Q: A lysine sits on a loop of 5-hydroxyisourate hydrolase from Hanseniaspora, close to a strand lined with histidine and leucine. That surface is the site for a helical minibinder of 88 residues.

The target: MTDYTVSCHILNSNKGLPLSDISCELYLITDKNNIKIAQQKTNKDGRVPKESWEFVEDHKITHTNTYMIRFQIKSSYYDLINEDTLYPYIDIPFIIKNSTVHHYHIPLLLNNFGYTTYRGS

The starting binder: GPLSPEEQEAQAARARLMVAYLDDQGEDGEPLLTDAQRRELMRFLRERREIYMRELNLADNPRRIRSYERDIAQIQALVDALAAELAQ

Modelled complex:
């Protein structure tokens, strides 16, 4: 099987808690535009598991492409608690290579004045 | 007031445990946490829940009330999951 998969999660670093119900969008990045290929909301653990994505039409995740996850943190979180943020959303691009690595995990650590991503396992 | 160095390190250590736990739960990796570390995370979560319950009782703003209720429910779900894992 040559399927490639993606997962992500969001942690509020100040509270030490995951953020549930955050809208996440998966894009394929091309030379001309960014194409939304899937969407989902984080679950109670603050995750979008690889099998949970709602793909648009017949889109698939394939190797030798650049993808991006858009975390809709303003509309899904800050607006709901009536707090300001500098970020209308946070985009994290990543490359899927033709290799034996078939799963890619993209974390977001959110804090009061910024964010961090790291190489997930 | 600002956290003491000891409090800052304790907070950072617990945040690292939560990150490790979330990474462990999502994918086909080897477990990143020992049972002792799971128990430590549960203690932290239970302490946080107690604090939030007290703050919920004092809150009079509907949005703050809802936010505390959501955080408390999330903490309880995490505690339940950790307890189930430790029982195996």
């Amino acid at each position: 099987m040559t399927d490639y998969t993606v997962s992500c999660h969001i942690l509020n670093s100040n509270k030490g808690l995951p953020l549930s119900d955050i809208s996440c969008e998966l894009y394929l990045i091309t030379d001309k535009n960014n194409i939304k290929i899937a969407q989902q909301k984080t679950n109670k653990d603050g995750r979008v598991p690889k099998e949970s994505w709602e793909f648009v039409e017949d889109h698939k995740i394939t190797h030798t492409n650049t993808y991006m996850i858009r975390f809709q943190i303003k509309s899904s979180y800050y607006d709901l608690i009536n707090e300001d943020t500098l970020y209308p959303y946070i985009d994290i691009p990543f490359i899927i290579k033709n290799s034996t690595v078939h799963h890619y995990h993209i974390p977001l650590l959110l804090n009061n004045f910024g964010y961090t991503t790291y190489r997930g396992s | 007031g600002p956290l003491s160095p000891e409090e800052q390190e304790a907070q950072a250590a617990r945040a690292r445990l939560m990150v490790a736990y979330l990474d462990d739960q999502g994918e086909d990796g080897e477990p990143l946490l020992t049972d002792a570390q799971r128990r430590e995370l549960m203690r932290f979560l239970r302490e946080r829940r107690e604090i939030y319950m007290r703050e919920l009782n004092l809150a009079d703003n509907p949005r703050r009330i809802r936010s505390y209720e959501r955080d408390i429910a999330q903490i309880q779900a995490l505690v339940d999951a950790l307890a189930a894992e430790l029982a195996q």

How do they meet?

A: The structures and outcomes here are all computed, and none is an experimental measurement. The binder's first helix lies against the target's His9, Leu11 and Pro18. Its second helix reaches the loop lysine, Lys15, and its third runs past Lys15, Leu17 and Pro18.

Q: What does V19M/I75Q do to the starting design?

A: It ranks far higher and becomes the working design. In the first helix, Val19 only grazes the target, whereas the longer Met19 rests on target His9, Leu11, Pro107 and Leu109. In the third, Gln75 keeps the isoleucine's contact with target Leu17 and adds a hydrogen bond to the backbone of Lys15. Either swap could account for the gain.

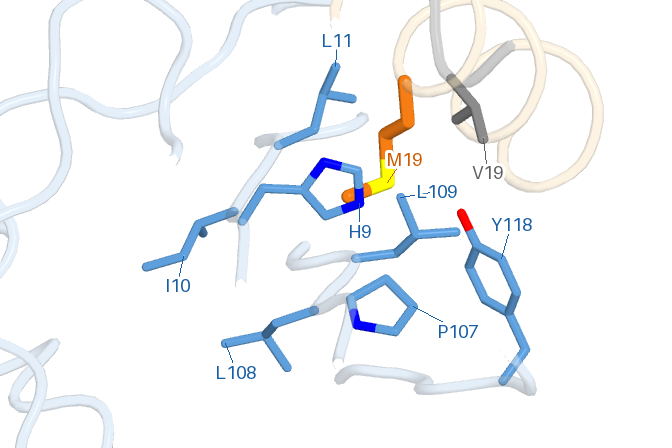
V19M beside target His9, Leu11, Pro107 and Leu109, with the old side chain gray, the new one orange and target residues blue. These views use one predicted model apiece and draw its polar contacts as dashes; the text goes by what most predictions agree on, which may be fewer bonds.

Q: How does M18A/L22I fare, with both swaps in the first helix?

A: It ranks lower and is dropped. Met18 lies against target Leu11, which the short Ala18 hardly reaches. Ile22 keeps the leucine's contact with target Pro18 and adds Asp45. Lost hydrophobic cover over Leu11 is a plausible cost, though the branched isoleucine may contribute.

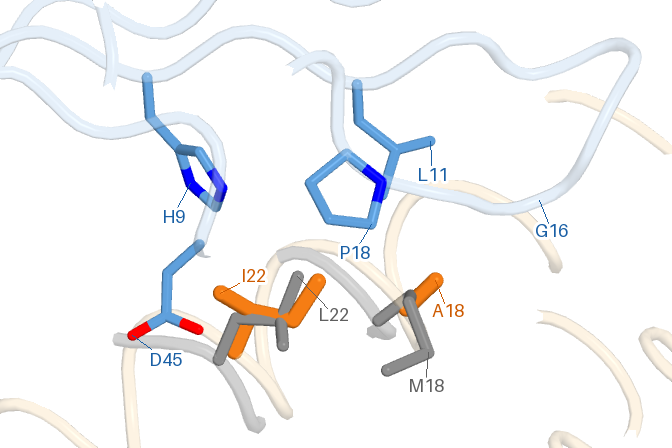
L22I and M18A near target His9, Leu11, Pro18 and Asp45.

Q: And M18A/Q74E?

A: This pair is expected to hurt, so it is set aside. Ala18 again leaves target Leu11 nearly untouched, while position 74 in the third helix meets Leu17 as either glutamine or glutamate. The recurring alanine points toward Met18 mattering, without isolating it.

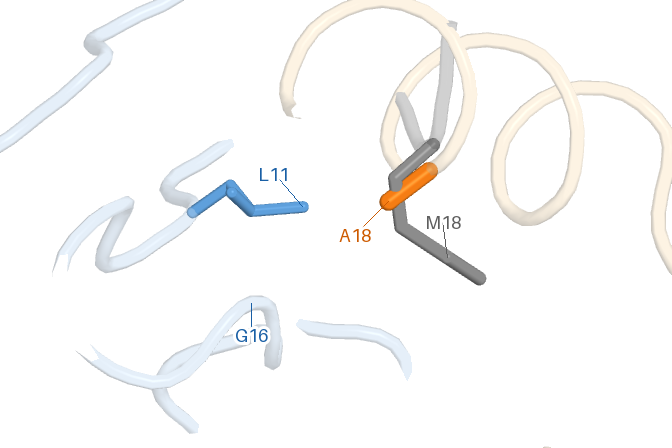
M18A with target Leu11 and Gly16.

Q: What comes of L3F/M18H/Q74L?

A: The predicted effect is strongly negative, and none is kept. Phe3, in the binder's opening loop, settles against target Phe113. His18 meets target Leu11 and Gly16, and Leu74 stays on Leu17. Elsewhere, binder Gln11 loses its hydrogen bond to the backbone of target Ser13, and binder Asp23 its salt bridge to target Arg47. Those losses may outweigh the new packing, and polar histidine may suit Leu11 poorly.

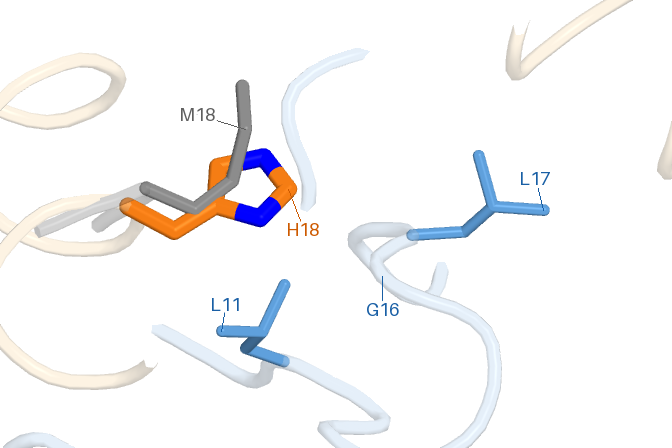
M18H among target Leu11, Gly16 and Leu17.

Q: Where does L3V/Q11L/F44Y land?

A: It ranks higher, and all three swaps join the working design. Val3 makes no steady contact in this model, and binder Leu11 gives up the glutamine's hydrogen bond to the backbone of target Ser13. Tyr44, in the second helix, now supplies a bond to that backbone while its ring stays on target Gly16. The added hydroxyl is a possible reason, but the credit belongs to the set.

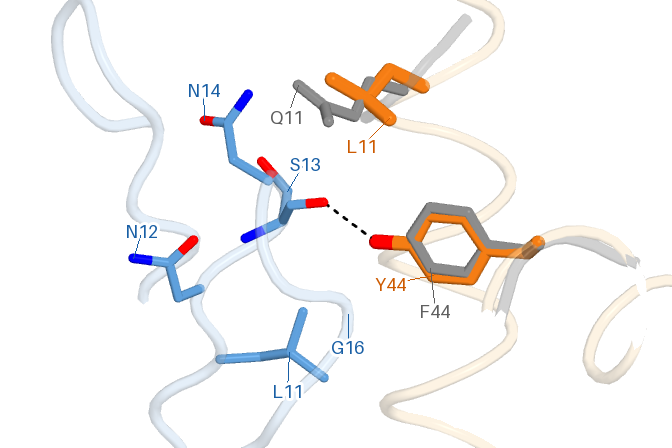
F44Y and Q11L around target Ser13, Asn14 and Gly16.

Q: What about M19V/R64Q?

A: The ranking is about level, and the working design stands. Val19 holds target His9 and Leu11 but loses Pro107 and Leu109. Position 64, in the third helix, only skims target Asn82 and Glu83 either way. Methionine's reach seems dispensable here, which hints that Gln75 matters in the earlier V19M/I75Q gain.

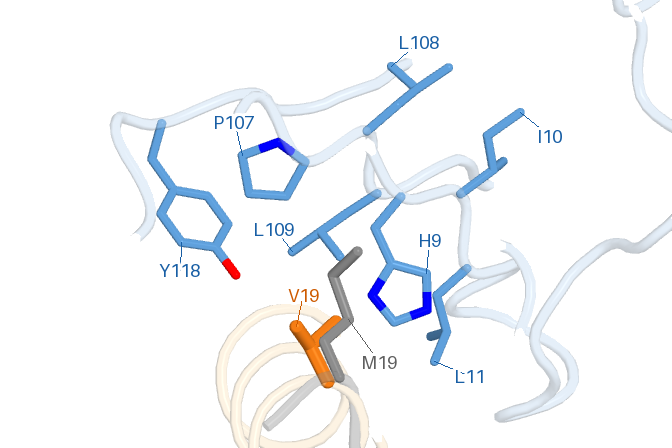
M19V facing target His9, Leu11, Pro107 and Leu109.

Q: How does the model judge L22K/R48M?

A: By the model, this variant is far less likely to bind, and it is discarded. Lys22 forms a salt bridge with target Asp45 but abandons the leucine's packing on His9 and Pro18. In the second helix, Met48 still lies along target Asn14 and Lys15, yet cannot make the arginine's hydrogen bond to the Asn14 backbone. The new charge pair apparently fails to repay these losses.

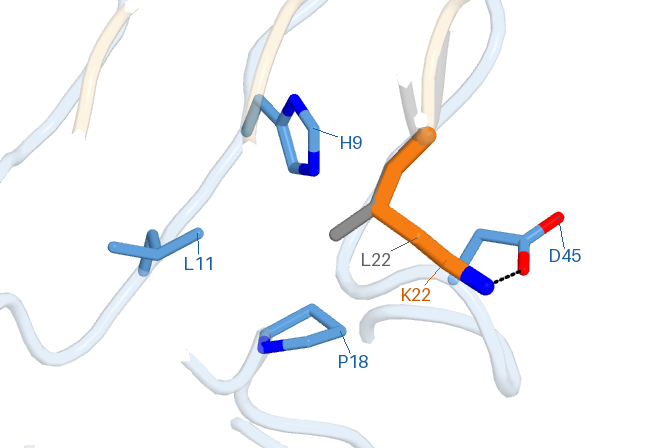
L22K near target His9, Pro18 and Asp45.

Q: What happens with M19Q/L22V?

A: It ranks far lower, so neither swap stays. Gln19 hydrogen-bonds to target His9 and Tyr118 but leaves Pro107 and Leu109. Val22 keeps target His9 and exchanges Pro18 for Asp45. Since Val19 can give up Pro107 and Leu109 without evident cost, likelier causes are a polar amide beside target Leu11 or the shorter side chain at 22.

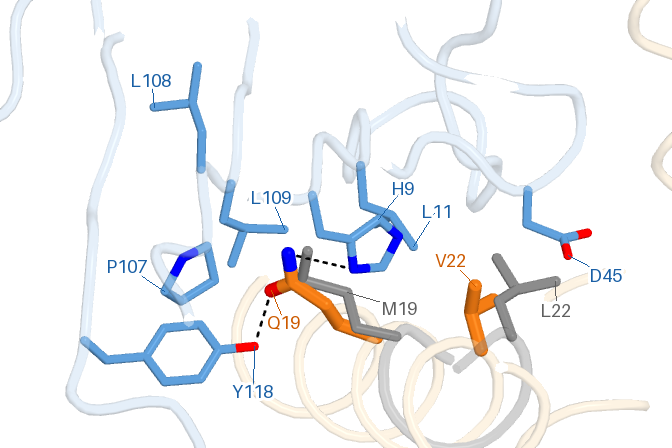
M19Q and L22V with target His9, Leu11, Asp45 and Tyr118.

Q: And M19V/Y44F/Q75R?

A: These swaps are expected to hurt a great deal and are not adopted. The model cannot place the binder with confidence, so the new contacts are unknown. Phe44 lacks the hydroxyl that bonds to the target's Ser13 backbone, and Arg75 would bring a positive charge near target Lys15, but neither is an established cause.

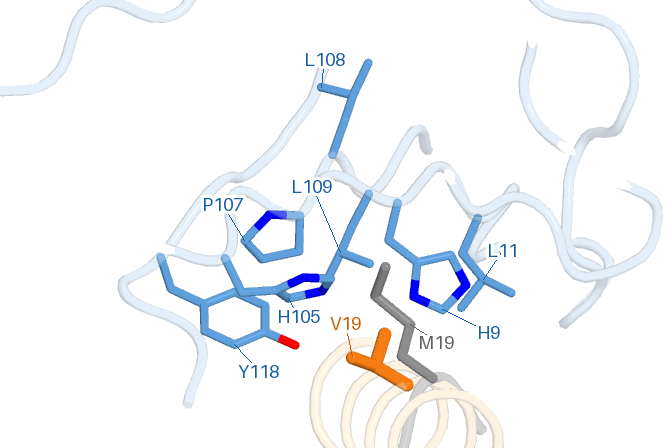
M19V with target His9, Leu11, Pro107 and Leu109.

Q: What does G1S/Q75L do?

A: Its predicted effect is heavily negative, leaving the working design as it is. Ser1, at the binder's tip, merely brushes target Phe113. Leu75 keeps the packing on target Leu17 but cannot hydrogen-bond to the Lys15 backbone. With the tip so little involved, losing the glutamine is the likelier cause.

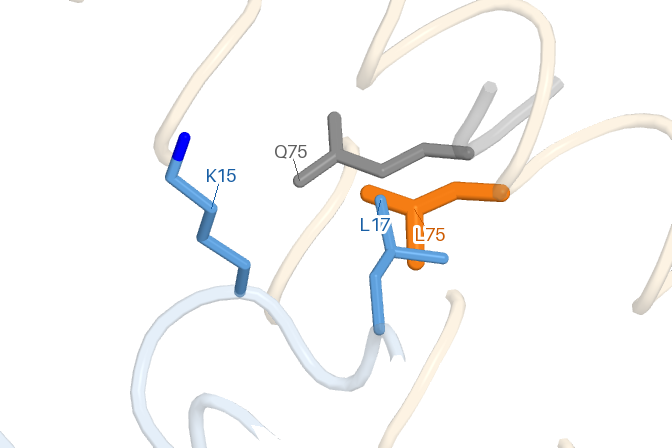
Q75L beside target Lys15 and Leu17.

Q: How does Y44F/D71Y compare?

A: It ranks about the same and is not carried forward. Phe44 stays on target Gly16 without the bond to Ser13. In the third helix, Tyr71 lies against target Lys15 and Leu17 as the aspartate does, minus the salt bridge to Lys15. Neither polar link looks essential, unless the larger ring at 71 compensates.

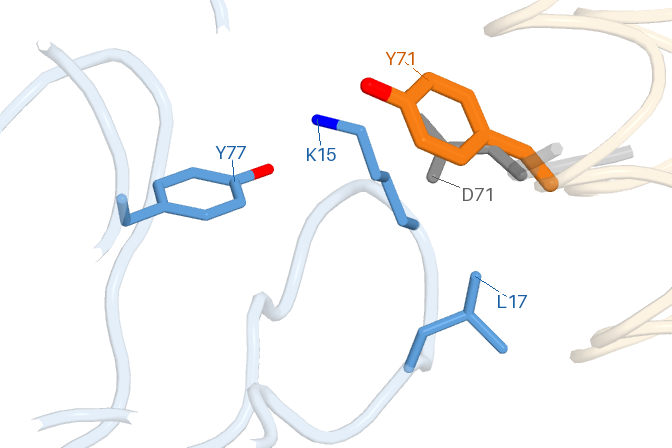
D71Y with target Lys15, Leu17 and Tyr77.

Q: What is the outcome for A13V/M19V/Y44I?

A: The variant ranks far lower and is dropped. Binder position 13 has no steady contact before or after. Val19 scarcely meets the target, and Ile44 loses both Gly16 and the Ser13 bond. The binder shifts, and its Ala15 and Arg16 come away from target Ser13, Leu109 and Tyr118. Since Val19 and Phe44 each appear in level variants, the missing aromatic ring at 44 is a reasonable suspect.

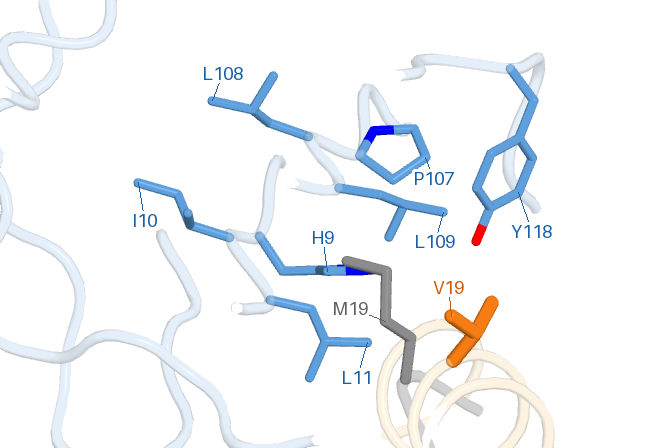
M19V alongside target Leu11, Leu109 and Tyr118.

Q: What about R48H/L78M?

A: The model makes it much less likely to bind, and both swaps are left behind. His48 retains the arginine's hydrogen bond to the target's Asn14 backbone and its packing on Asn14 and Lys15. Met78, in the third helix, only grazes target Leu17 and Pro18, much like the leucine. The contacts do not explain the drop.

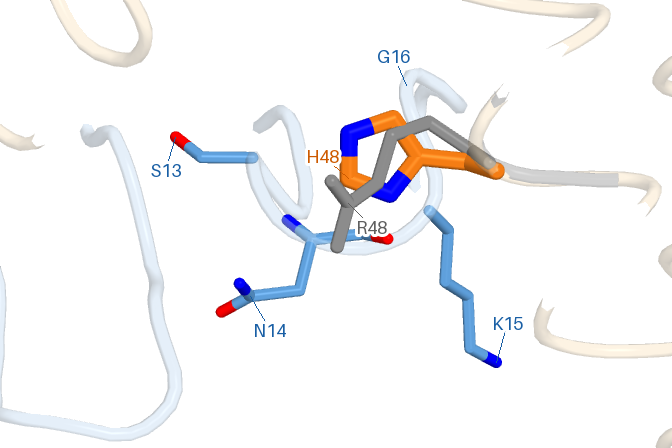
R48H next to target Asn14 and Lys15.

Q: And D23P/D71N?

A: The predicted effect is roughly neutral, so the working design is unchanged. Pro23 gives up the aspartate's hydrogen bond to target His9 and salt bridge to Arg47, but meets Asp45, and the binder's backbone at 19, 22 and 23 now bonds to Arg47. Asn71 replaces the salt bridge to target Lys15 with a hydrogen bond. The new links may offset the old.

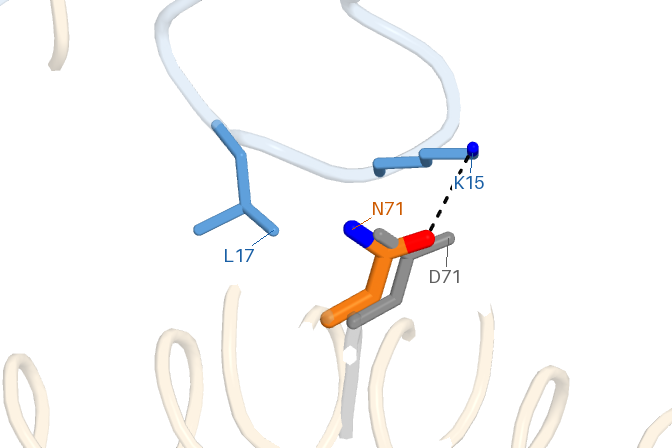
D71N by target Lys15 and Leu17.

Q: How does N61D/L78Y fare?

A: It is expected to help, and both swaps enter the working design. Asp61, in the loop before the third helix, hydrogen-bonds to target Asn82, which the asparagine only brushes. Tyr78 lies on target Leu17 and Pro18, where the leucine hardly makes contact. A broad ring plausibly suits that nonpolar patch, though either swap could supply the gain.

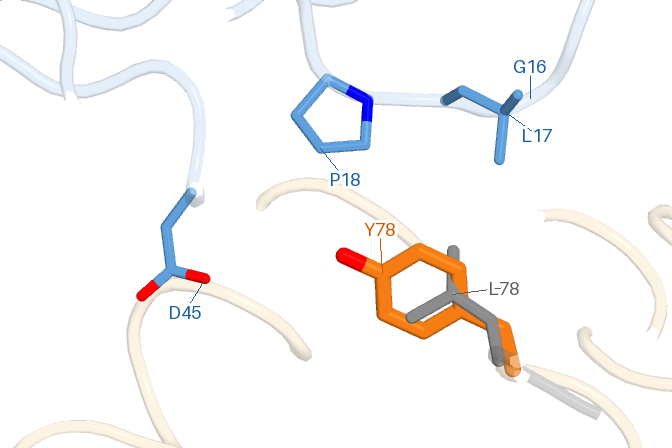
L78Y near target Gly16, Leu17 and Pro18.

Q: What does R64G/Q75H do?

A: It ranks lower and is not kept. Gly64 loses the arginine's faint contact with target Ile81, Asn82 and Glu83. His75 preserves both the bond to the Lys15 backbone and the packing on Leu17, but binder Leu45 and Tyr52 lose touch with target Gly16 and Asn14. Glycine may loosen the helix, or the histidine ring may fit less well.

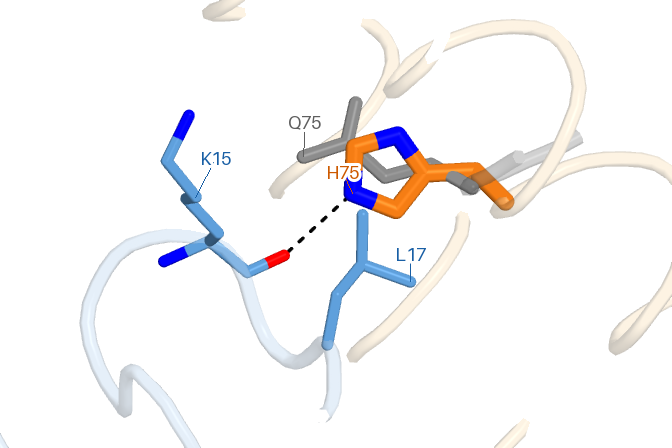
Q75H with target Lys15 and Leu17.

Q: Which design comes out best overall?

A: The one carrying L3V/Q11L/V19M/F44Y/N61D/I75Q/L78Y. It ranks far higher than the start, and its interface is predicted with confidence.

Its sequence: GPVSPEEQEALAARARLMMAYLDDQGEDGEPLLTDAQRRELMRYLRERREIYMRELNLADDPRRIRSYERDIAQQQAYVDALAAELAQ

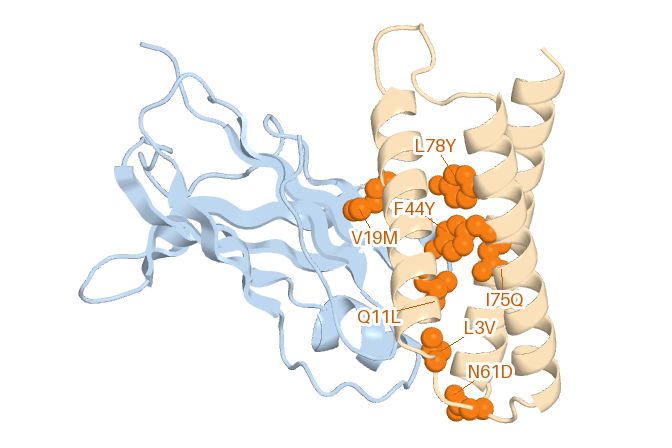
The whole final complex, with the target pale blue, the binder pale orange and side chains that differ from the start as orange spheres.

Q: What does this target want from a binder?

A: The predictions favor nonpolar side chains over the target's His9, Leu11 and Pro18, supplied by binder Met18, Met19 and Leu22. Valine can serve at 19, but every variant replacing Met18 or Leu22 ranks lower.

Along the target's Ser13 to Leu17 stretch, they favor side chains that both pack and hydrogen-bond to the backbone: Tyr44, Arg48 and especially Gln75. At 44 the ring appears to matter more than the hydroxyl. Tyr78 over target Leu17 and Pro18, together with Asp61 at target Asn82, adds a further predicted gain. The salt bridges from binder Asp23 and Asp71 seem replaceable.

The model disfavors variants with a small or polar residue at 18, glutamine at 19, lysine or a beta-branched residue at 22, isoleucine at 44, a replacement for Arg48, or a nonpolar residue at 75. Because the swaps come in groups, each of these preferences remains an inference.